Target, the bacterial (4S)-4-hydroxy-5-phosphonooxypentane-2,3-dione isomerase: MYAVTVRFEINPETADAFLDLMRQNARASVRDEPGCHQFDVCTDADRPGEVFLYEIYDDRAAFEAHLTTAHFISFEAASAPFVSDKQVQCFARVDQ

Starting binder, a nanobody numbered sequentially along its chain: QVQLVESGGGLVQAGGSLRLSCAASGSISRILLMGWYRQAPGKQRELVAVISNTGTTIYADSVEGRSTISSDNAKNTVYLQLSSLKPEDTAVYYCNAYLWLRSNEGQLYDYWGQGTQVTVSS

In silico complex, binder last:
Amino acid sequence: MYAVTVRFEINPETADAFLDLMRQNARASVRDEPGCHQFDVCTDADRPGEVFLYEIYDDRAAFEAHLTTAHFISFEAASAPFVSDKQVQCFARVDQ
Amino acid sequence: QVQLVESGGGLVQAGGSLRLSCAASGSISRILLMGWYRQAPGKQRELVAVISNTGTTIYADSVEGRSTISSDNAKNTVYLQLSSLKPEDTAVYYCNAYLWLRSNEGQLYDYWGQGTQVTVSS
């Protein structure tokens, strides 16, 4: 299993629009990608400008395939103006 | 660390063609995906085309059949050929890249260029 964490900083005033786009991407990833097993979208009311993703894939190749899907590319295009910072970390080992 | 530099924009007549290029420089381990997005005044940024390191390409419907994306991996450069240009293609075109740095293969980075203006006159 291959884990990916993403930390976004977004404008709190447009957070609902960003989260709507993100939920569509998350649902499509689990539904349409055989190699995507989990895609959690995490928020906290005390930090309204922060969004955290926890994603689980078969392997690195499955994550790389995710980045070429139509749903990811559509999300990237529409969401880029909402994002002030983005950090993506990858973990080759997942103990469950 | 990494810089993306776009070139090839400008003013062109409707029906004309342009070739955009984007060169990535810096301590790059591997480029995974490069592509082009555009933003017209008052509109959201939208996909134009992307190409992966395996040669997989994706085009927006609005430019399918009128555009070709290609890459020169030895130069870390992506090209976008636009043809049959229309006034509605007028926008700032941004290069984007997803890549791994030599110093940190545990973190995927994405970079954006400054943009190049394309203006299509009627």

All structures and binding outcomes described here were computed, and none was measured.

The first trial mutated threonine 54 to valine in the binder's CDR2, where the threonine had no stable contact with the target. With valine in place, the binder was predicted to match the starting design, which remained the template. Val54 also stayed clear of the target, probably explaining why a methyl in place of a hydroxyl mattered little.

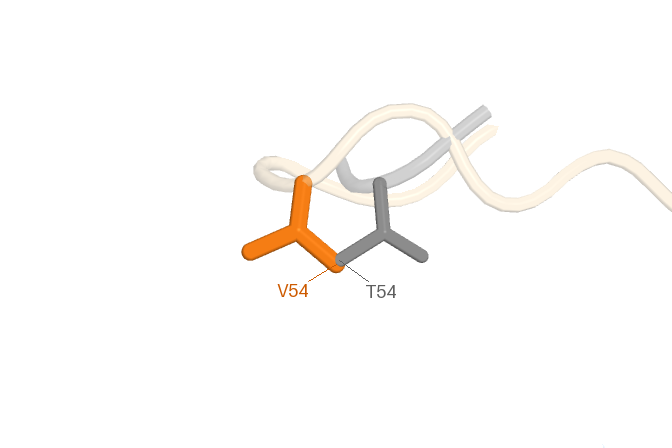
Threonine 54 to valine, with the old side chain gray and the new one orange; target residues, blue in close-ups, were too distant to be drawn. Only one of the repeated predictions is pictured each time, with dashes for its possible hydrogen bonds; the text follows the consensus of the predictions, so the two can differ.

Trial 2 combined isoleucine 58 to valine in CDR2 with aspartate 110 to serine in CDR3. Ile58 had rested on target Thr68 and Ile73, while Asp110 lay near the similarly charged target Glu76. All told, the variant was predicted to bind no differently and was set aside. Val58 reached only Ile73, Ser110 grazed Glu76, and binder Trp100 lost contact with target Cys90. Relief of repulsion may have offset the lost packing, or neither mattered much.

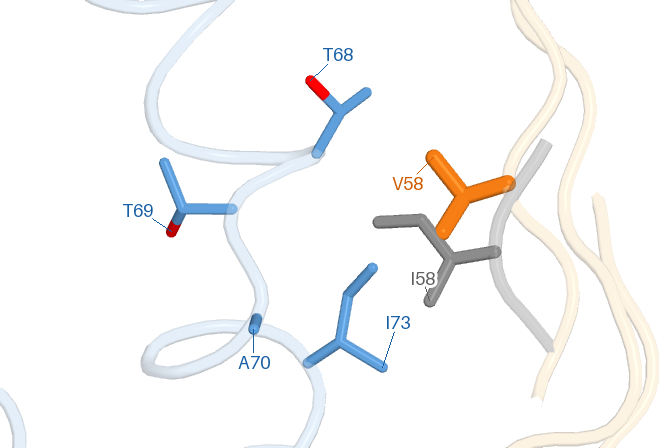
Isoleucine 58 to valine, with target Thr68, Thr69, Ala70 and Ile73.

Trial 3 changed asparagine 96 to aspartate, at a CDR3 position that only brushed target Glu76. The computed effect on binding, judged against the template, was neutral, and the mutation was dropped. Asp96 placed a negative charge near Glu76, a cost perhaps balanced by a new salt bridge between binder Asp110 and target Lys86.

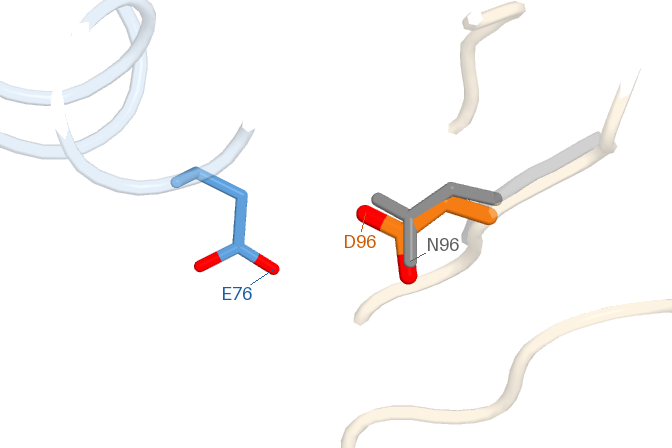
Asparagine 96 to aspartate, beside target Glu76.

Trial 4 paired arginine 30 to histidine in CDR1 with tryptophan 100 to tyrosine in CDR3. Arg30 had formed a salt bridge with target Glu64 while lying near the positive target Arg60, and Trp100 had leaned on target Arg60 and Cys90. With both mutations in place, the modelled binder appeared to match the template, which was retained. His30 hydrogen-bonded to Arg60, possibly compensating for the lost salt bridge, while the smaller ring of Tyr100 kept Arg60 but lost Cys90.

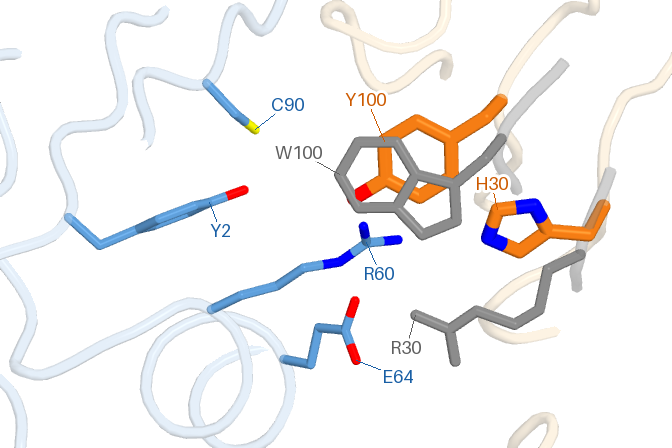
Arginine 30 to histidine and tryptophan 100 to tyrosine, with target Arg60, Glu64 and Cys90.

Trial 5 introduced leucine 32 to phenylalanine in CDR1 and glycine 106 to asparagine in CDR3. Leu32 had lain against target Glu64, and Gly106 had hydrogen-bonded, main chain to main chain, with target Cys90. Overall, the variant was expected to bind like the template and was not kept. Phe32 spanned target Glu64 and Leu67, Asn106 preserved the backbone bond, and binder Leu108 also reached Leu67. The contacts did not reveal why this extra packing brought no gain.

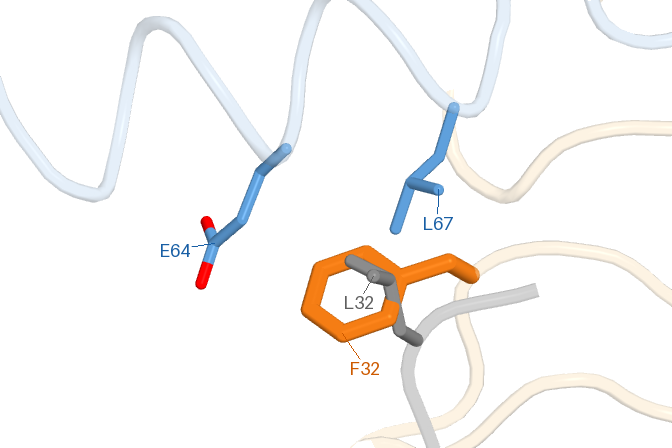
Leucine 32 to phenylalanine, with target Glu64 and Leu67.

Trial 6 mutated arginine 30 to asparagine, removing the positive charge near target Glu64 and Arg60. The predicted effect was neutral, so the template stood. Asn30 made only glancing contact with Arg60. An attraction and a repulsion had disappeared together and may have roughly cancelled.

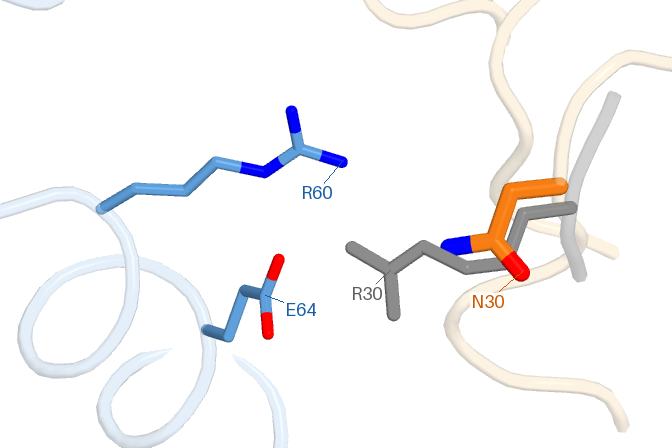
Arginine 30 to asparagine, with target Arg60 and Glu64.

Trial 7 combined tryptophan 100 to tyrosine with glutamine 107 to serine, both in CDR3. Trp100 had contacted target Arg60 and Cys90, and Gln107 had lain along target Gln89. Carrying these mutations, the binder was predicted to equal the template and did not replace it. Tyr100 stayed against Arg60 and hydrogen-bonded to it and to target Glu64. Ser107 bonded to the backbone of target Val88, and binder Asp110 formed a salt bridge with target Lys86. Because polar groups must shed water to pair, these bonds may have done no more than repay the lost packing.

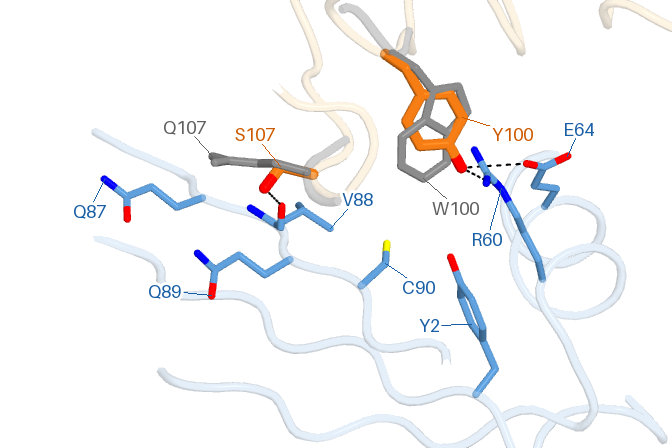
Tryptophan 100 to tyrosine and glutamine 107 to serine, with target Arg60, Glu64, Val88, Gln89 and Cys90.

Trial 8 changed leucine 33 to tryptophan in CDR1 and isoleucine 58 to methionine. Leu33 had scarcely reached target Leu67 and Thr68, whereas Ile58 sat on target Thr68 and Ile73. All told, the variant was predicted to bind more weakly and was discarded. Trp33 hydrogen-bonded to the Leu67 backbone and Met58 met target Ala70 and Ile73, but binder framework residue Trp112 came away from target Ala80. The bulky new indole may have disturbed the fit, although the mutations were not tested separately.

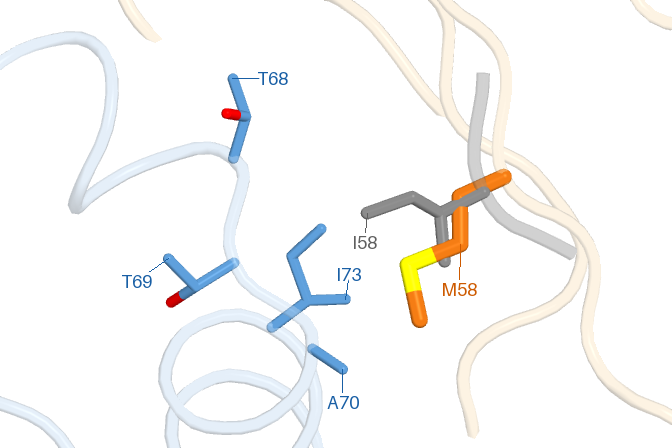
Isoleucine 58 to methionine, with target Thr68, Thr69, Ala70 and Ile73.

Trial 9 paired isoleucine 58 to glutamate, again at target Thr68 and Ile73, with glutamate 105 to arginine, at a CDR3 position lacking any persistent contact. Judged against the template, the computed effect was neutral, and neither mutation was kept. Glu58 still lay on Ile73, presumably through its methylene groups, and Arg105 found no partner. Binder Trp100 gained a hydrogen bond to target Glu64. Binder Trp112 again left target Ala80, so that loss alone seemed insufficient to explain trial 8.

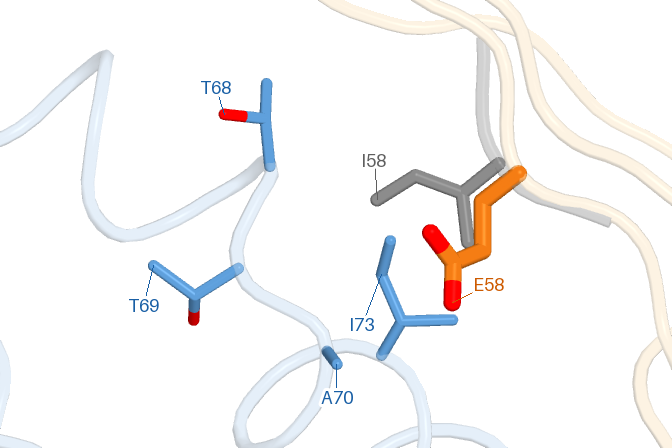
Isoleucine 58 to glutamate, with target Thr68, Thr69, Ala70 and Ile73.

Trial 10 mutated serine 52 to asparagine in CDR2, where the serine just skimmed target Thr68. With asparagine in place, the modelled binder appeared level with the template, which was retained. Asn52 touched Thr68 just as lightly, suggesting that its amide had found nothing new to pair with.

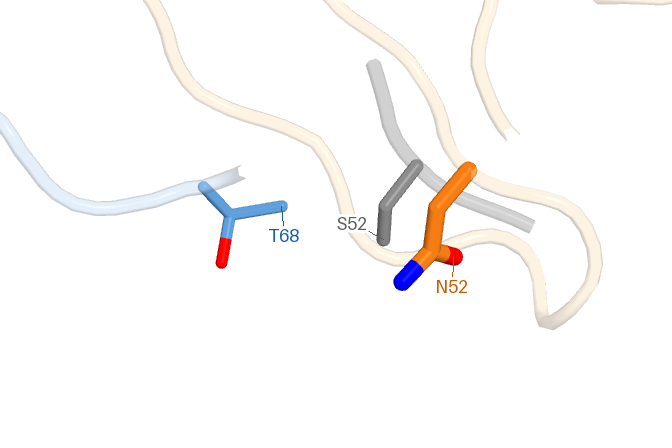
Serine 52 to asparagine, near target Thr68.

Trial 11 introduced valine 50 to asparagine in CDR2 and glycine 106 to lysine. Val50 had pressed on target Ile73, and Gly106 had bonded to the backbone of target Cys90. On balance, the variant was predicted to bind no differently and was dropped. Asn50 largely withdrew from Ile73, while Lys106 kept the main-chain bond, which requires no particular side chain. Binder Gln107 lost its packing with target Gln89, but a hydrogen bond from binder Trp100 to target Glu64 may have compensated.

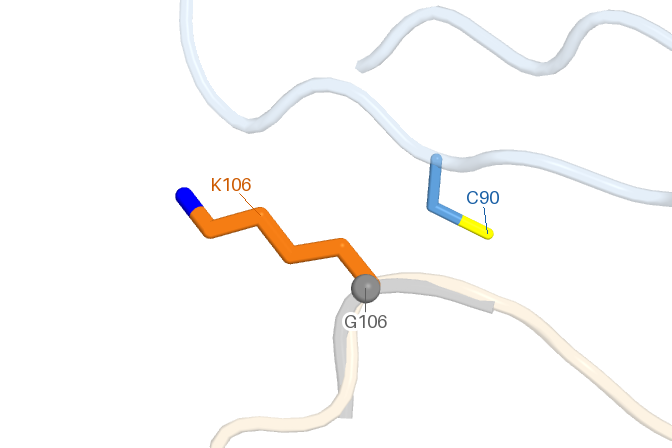
Glycine 106 to lysine, beside target Cys90.

Trial 12 combined isoleucine 58 to leucine with aspartate 110 to asparagine, replacing the residue on target Thr68 and Ile73 and the charge near target Glu76. The expected effect on binding was neutral, leaving the template unchanged. Both new side chains touched those partners only marginally, and binder Trp100 lost target Cys90. As in trial 2, any benefit from removing the charge may have been masked by looser packing.

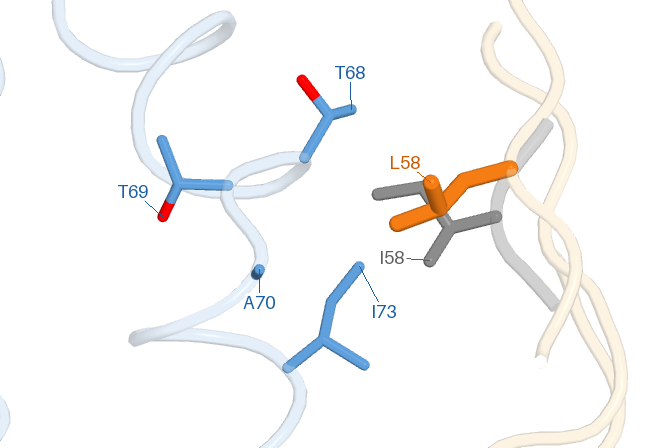
Isoleucine 58 to leucine, with target Thr68, Thr69, Ala70 and Ile73.

Trial 13 tested glycine 106 to asparagine alone, at the backbone pairing with target Cys90. With this mutation in place, the binder was predicted to outbind the template and became the new one. Asn106 kept the bond, and binder Leu108 gained contact with target Leu67. Replacing a flexible glycine may have steadied the loop in this setting. However, the same contacts had appeared without benefit alongside binder Phe32 in trial 5, so they did not fully explain the gain.

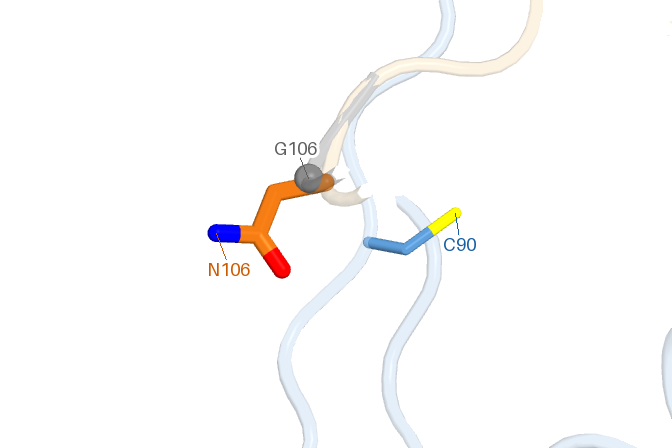
Glycine 106 to asparagine, beside target Cys90.

Trial 14 changed arginine 30 to isoleucine and tryptophan 100 to phenylalanine. Arg30 had paired with target Glu64 near target Arg60, while Trp100 had rested on target Arg60 and Cys90 and hydrogen-bonded to Glu64. Altogether, the variant was computed to bind no differently and was not adopted. Ile30 merely brushed Arg60. Phe100 kept the packing without the hydrogen bond, suggesting that an aromatic ring sufficed there. Target Leu67 lost binder Leu108 but gained binder Leu32.

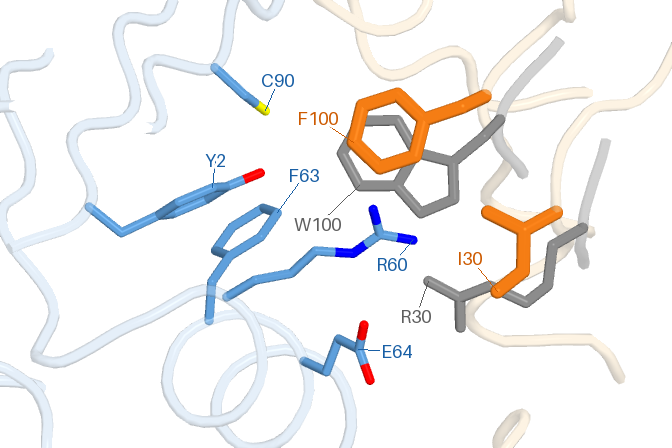
Arginine 30 to isoleucine and tryptophan 100 to phenylalanine, with target Arg60, Phe63, Glu64 and Cys90.

Trial 15 mutated leucine 108 to valine in CDR3. The leucine had nestled among target Phe63, Leu67 and Val88, with its main chain hydrogen-bonded to that of Val88. The predicted effect on binding was a reduction, so leucine was retained. Val108 preserved the bond and packing with Val88 but fell short of Phe63 and Leu67. The shorter side chain probably left this hydrophobic patch underfilled, and new packing between binder Asp110 and target Lys86 did not make up the difference.

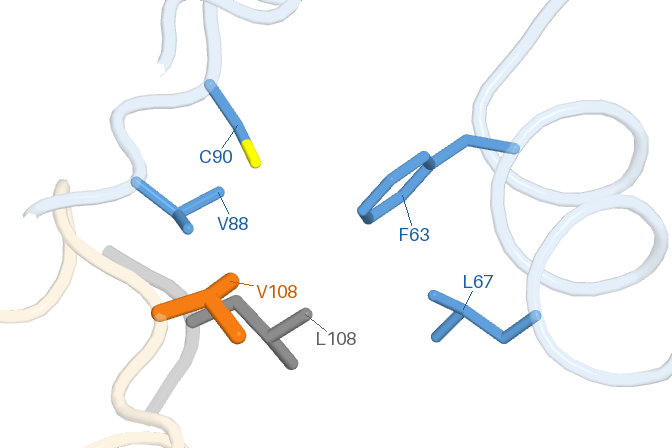
Leucine 108 to valine, with target Phe63, Leu67, Val88 and Cys90.

Trial 16 paired leucine 32 to asparagine with glutamate 105 to proline. Leu32 had lain against target Glu64, and Glu105 had only grazed target Arg60. With both in place, the binder was predicted to outbind the template by a large margin and replaced it. Asn32 lightly touched target Leu67, the Pro105 backbone accepted a hydrogen bond from Arg60, and the whole binder shifted. Binder Leu33 settled on target Glu76, while binder framework residue Tyr37 reached target Ala80 and bonded to the backbone of target Ala77. Binder Arg30 escaped the charge of Arg60, though binder Leu47 left target Ile73 and binder Tyr98 lost its hydrogen bond to Glu76. A loop stiffened by proline, or removal of leucine from an acidic neighbour, may have allowed the new fit, but neither mutation could be credited alone.

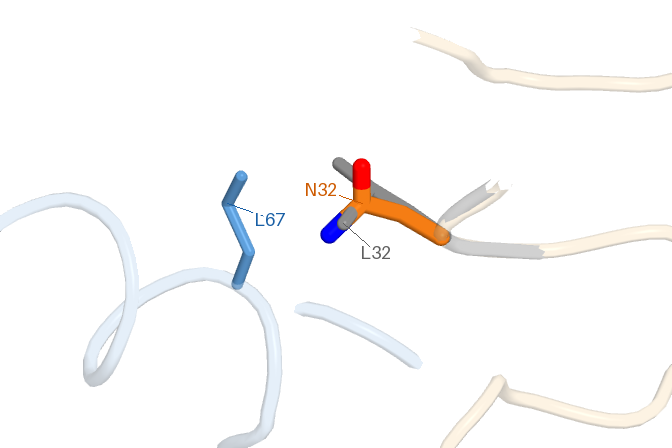
Leucine 32 to asparagine near target Leu67, with the old binder superimposed on the new pose.

Trial 17 reverted asparagine 106 to glycine, opposite its backbone partner, target Cys90. All told, the variant was predicted to bind no differently, and the template kept Asn106. Gly106 maintained the bond. The earlier advantage of asparagine thus seemed to depend on context, perhaps because the adjacent binder Pro105 now restrained the loop.

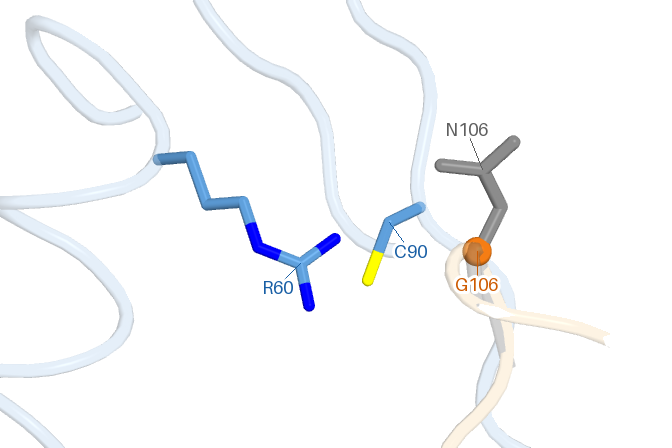
Asparagine 106 to glycine, with target Arg60 and Cys90.

Trial 18 combined threonine 54 to valine with tyrosine 98 to leucine, the latter in CDR3. Thr54 now rested on target Thr68, while Tyr98 lay against target Phe72 and Lys86 and hydrogen-bonded to the lysine. The computed effect, judged against the template, was an improvement, and both mutations were kept. Val54 stayed on Thr68, and Leu98 retained only Phe72. Binder Asn32 and Trp100 closed onto target Leu67, with Asn32 also bonding to its backbone, while binder Leu108 lost target Phe63. The smaller Leu98 may have let the binder settle closer, but Val54 could also have contributed, since it touched the target here as it had not in trial 1.

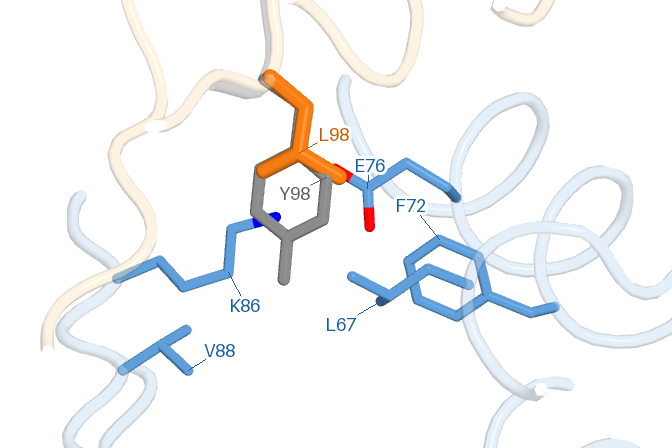
Tyrosine 98 to leucine, with target Leu67, Phe72, Glu76, Lys86 and Val88.

The best design carried Asn32, Val54, Leu98, Pro105 and Asn106. Its interface was modelled with confidence, and it was predicted to bind far more strongly than the starting nanobody.

Final sequence: QVQLVESGGGLVQAGGSLRLSCAASGSISRINLMGWYRQAPGKQRELVAVISNVGTTIYADSVEGRSTISSDNAKNTVYLQLSSLKPEDTAVYYCNALLWLRSNPNQLYDYWGQGTQVTVSS

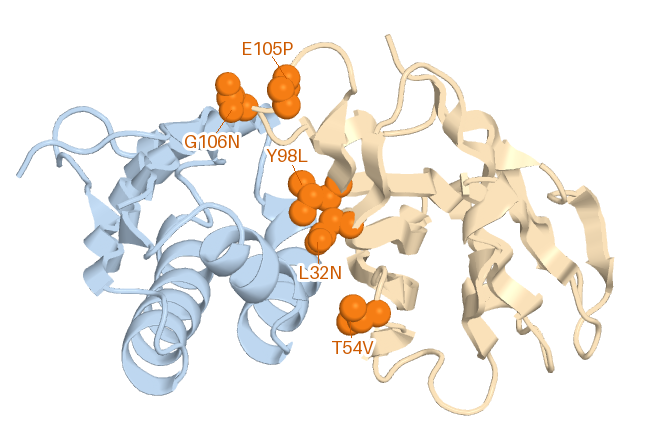
The final complex, with the target pale blue, the binder pale orange and the side chains differing from the start as orange spheres.

The predictions favored a binder whose CDR3 backbone, at positions 106 and 108, paired with the target strand at Cys90 and Val88, while nonpolar side chains covered the nearby helices. Position 108 did better with the reach of leucine, which spanned target Leu67 and Val88. Position 100 accommodated each aromatic residue tried against target Arg60, and leucine sufficed at 98 against target Phe72. Binder CDR2 covered target Thr68 and Ile73, and its framework residues Tyr37, Leu47 and Trp112 covered the patch around target Ala77 and Ala80. Binder Asn32 with Pro105, and Val54 with Leu98, were favored as pairs, whereas Asn106 helped on the starting template but later proved dispensable.

The predictions disfavored shortening binder Leu108 to valine and combining Trp33 with Met58. Variants that altered charge at binder positions 30, 58, 96 or 110 gained nothing, and added hydrogen bonds were no guarantee of progress. The computed gains appeared to come mainly from how the loops seated the nanobody against the target.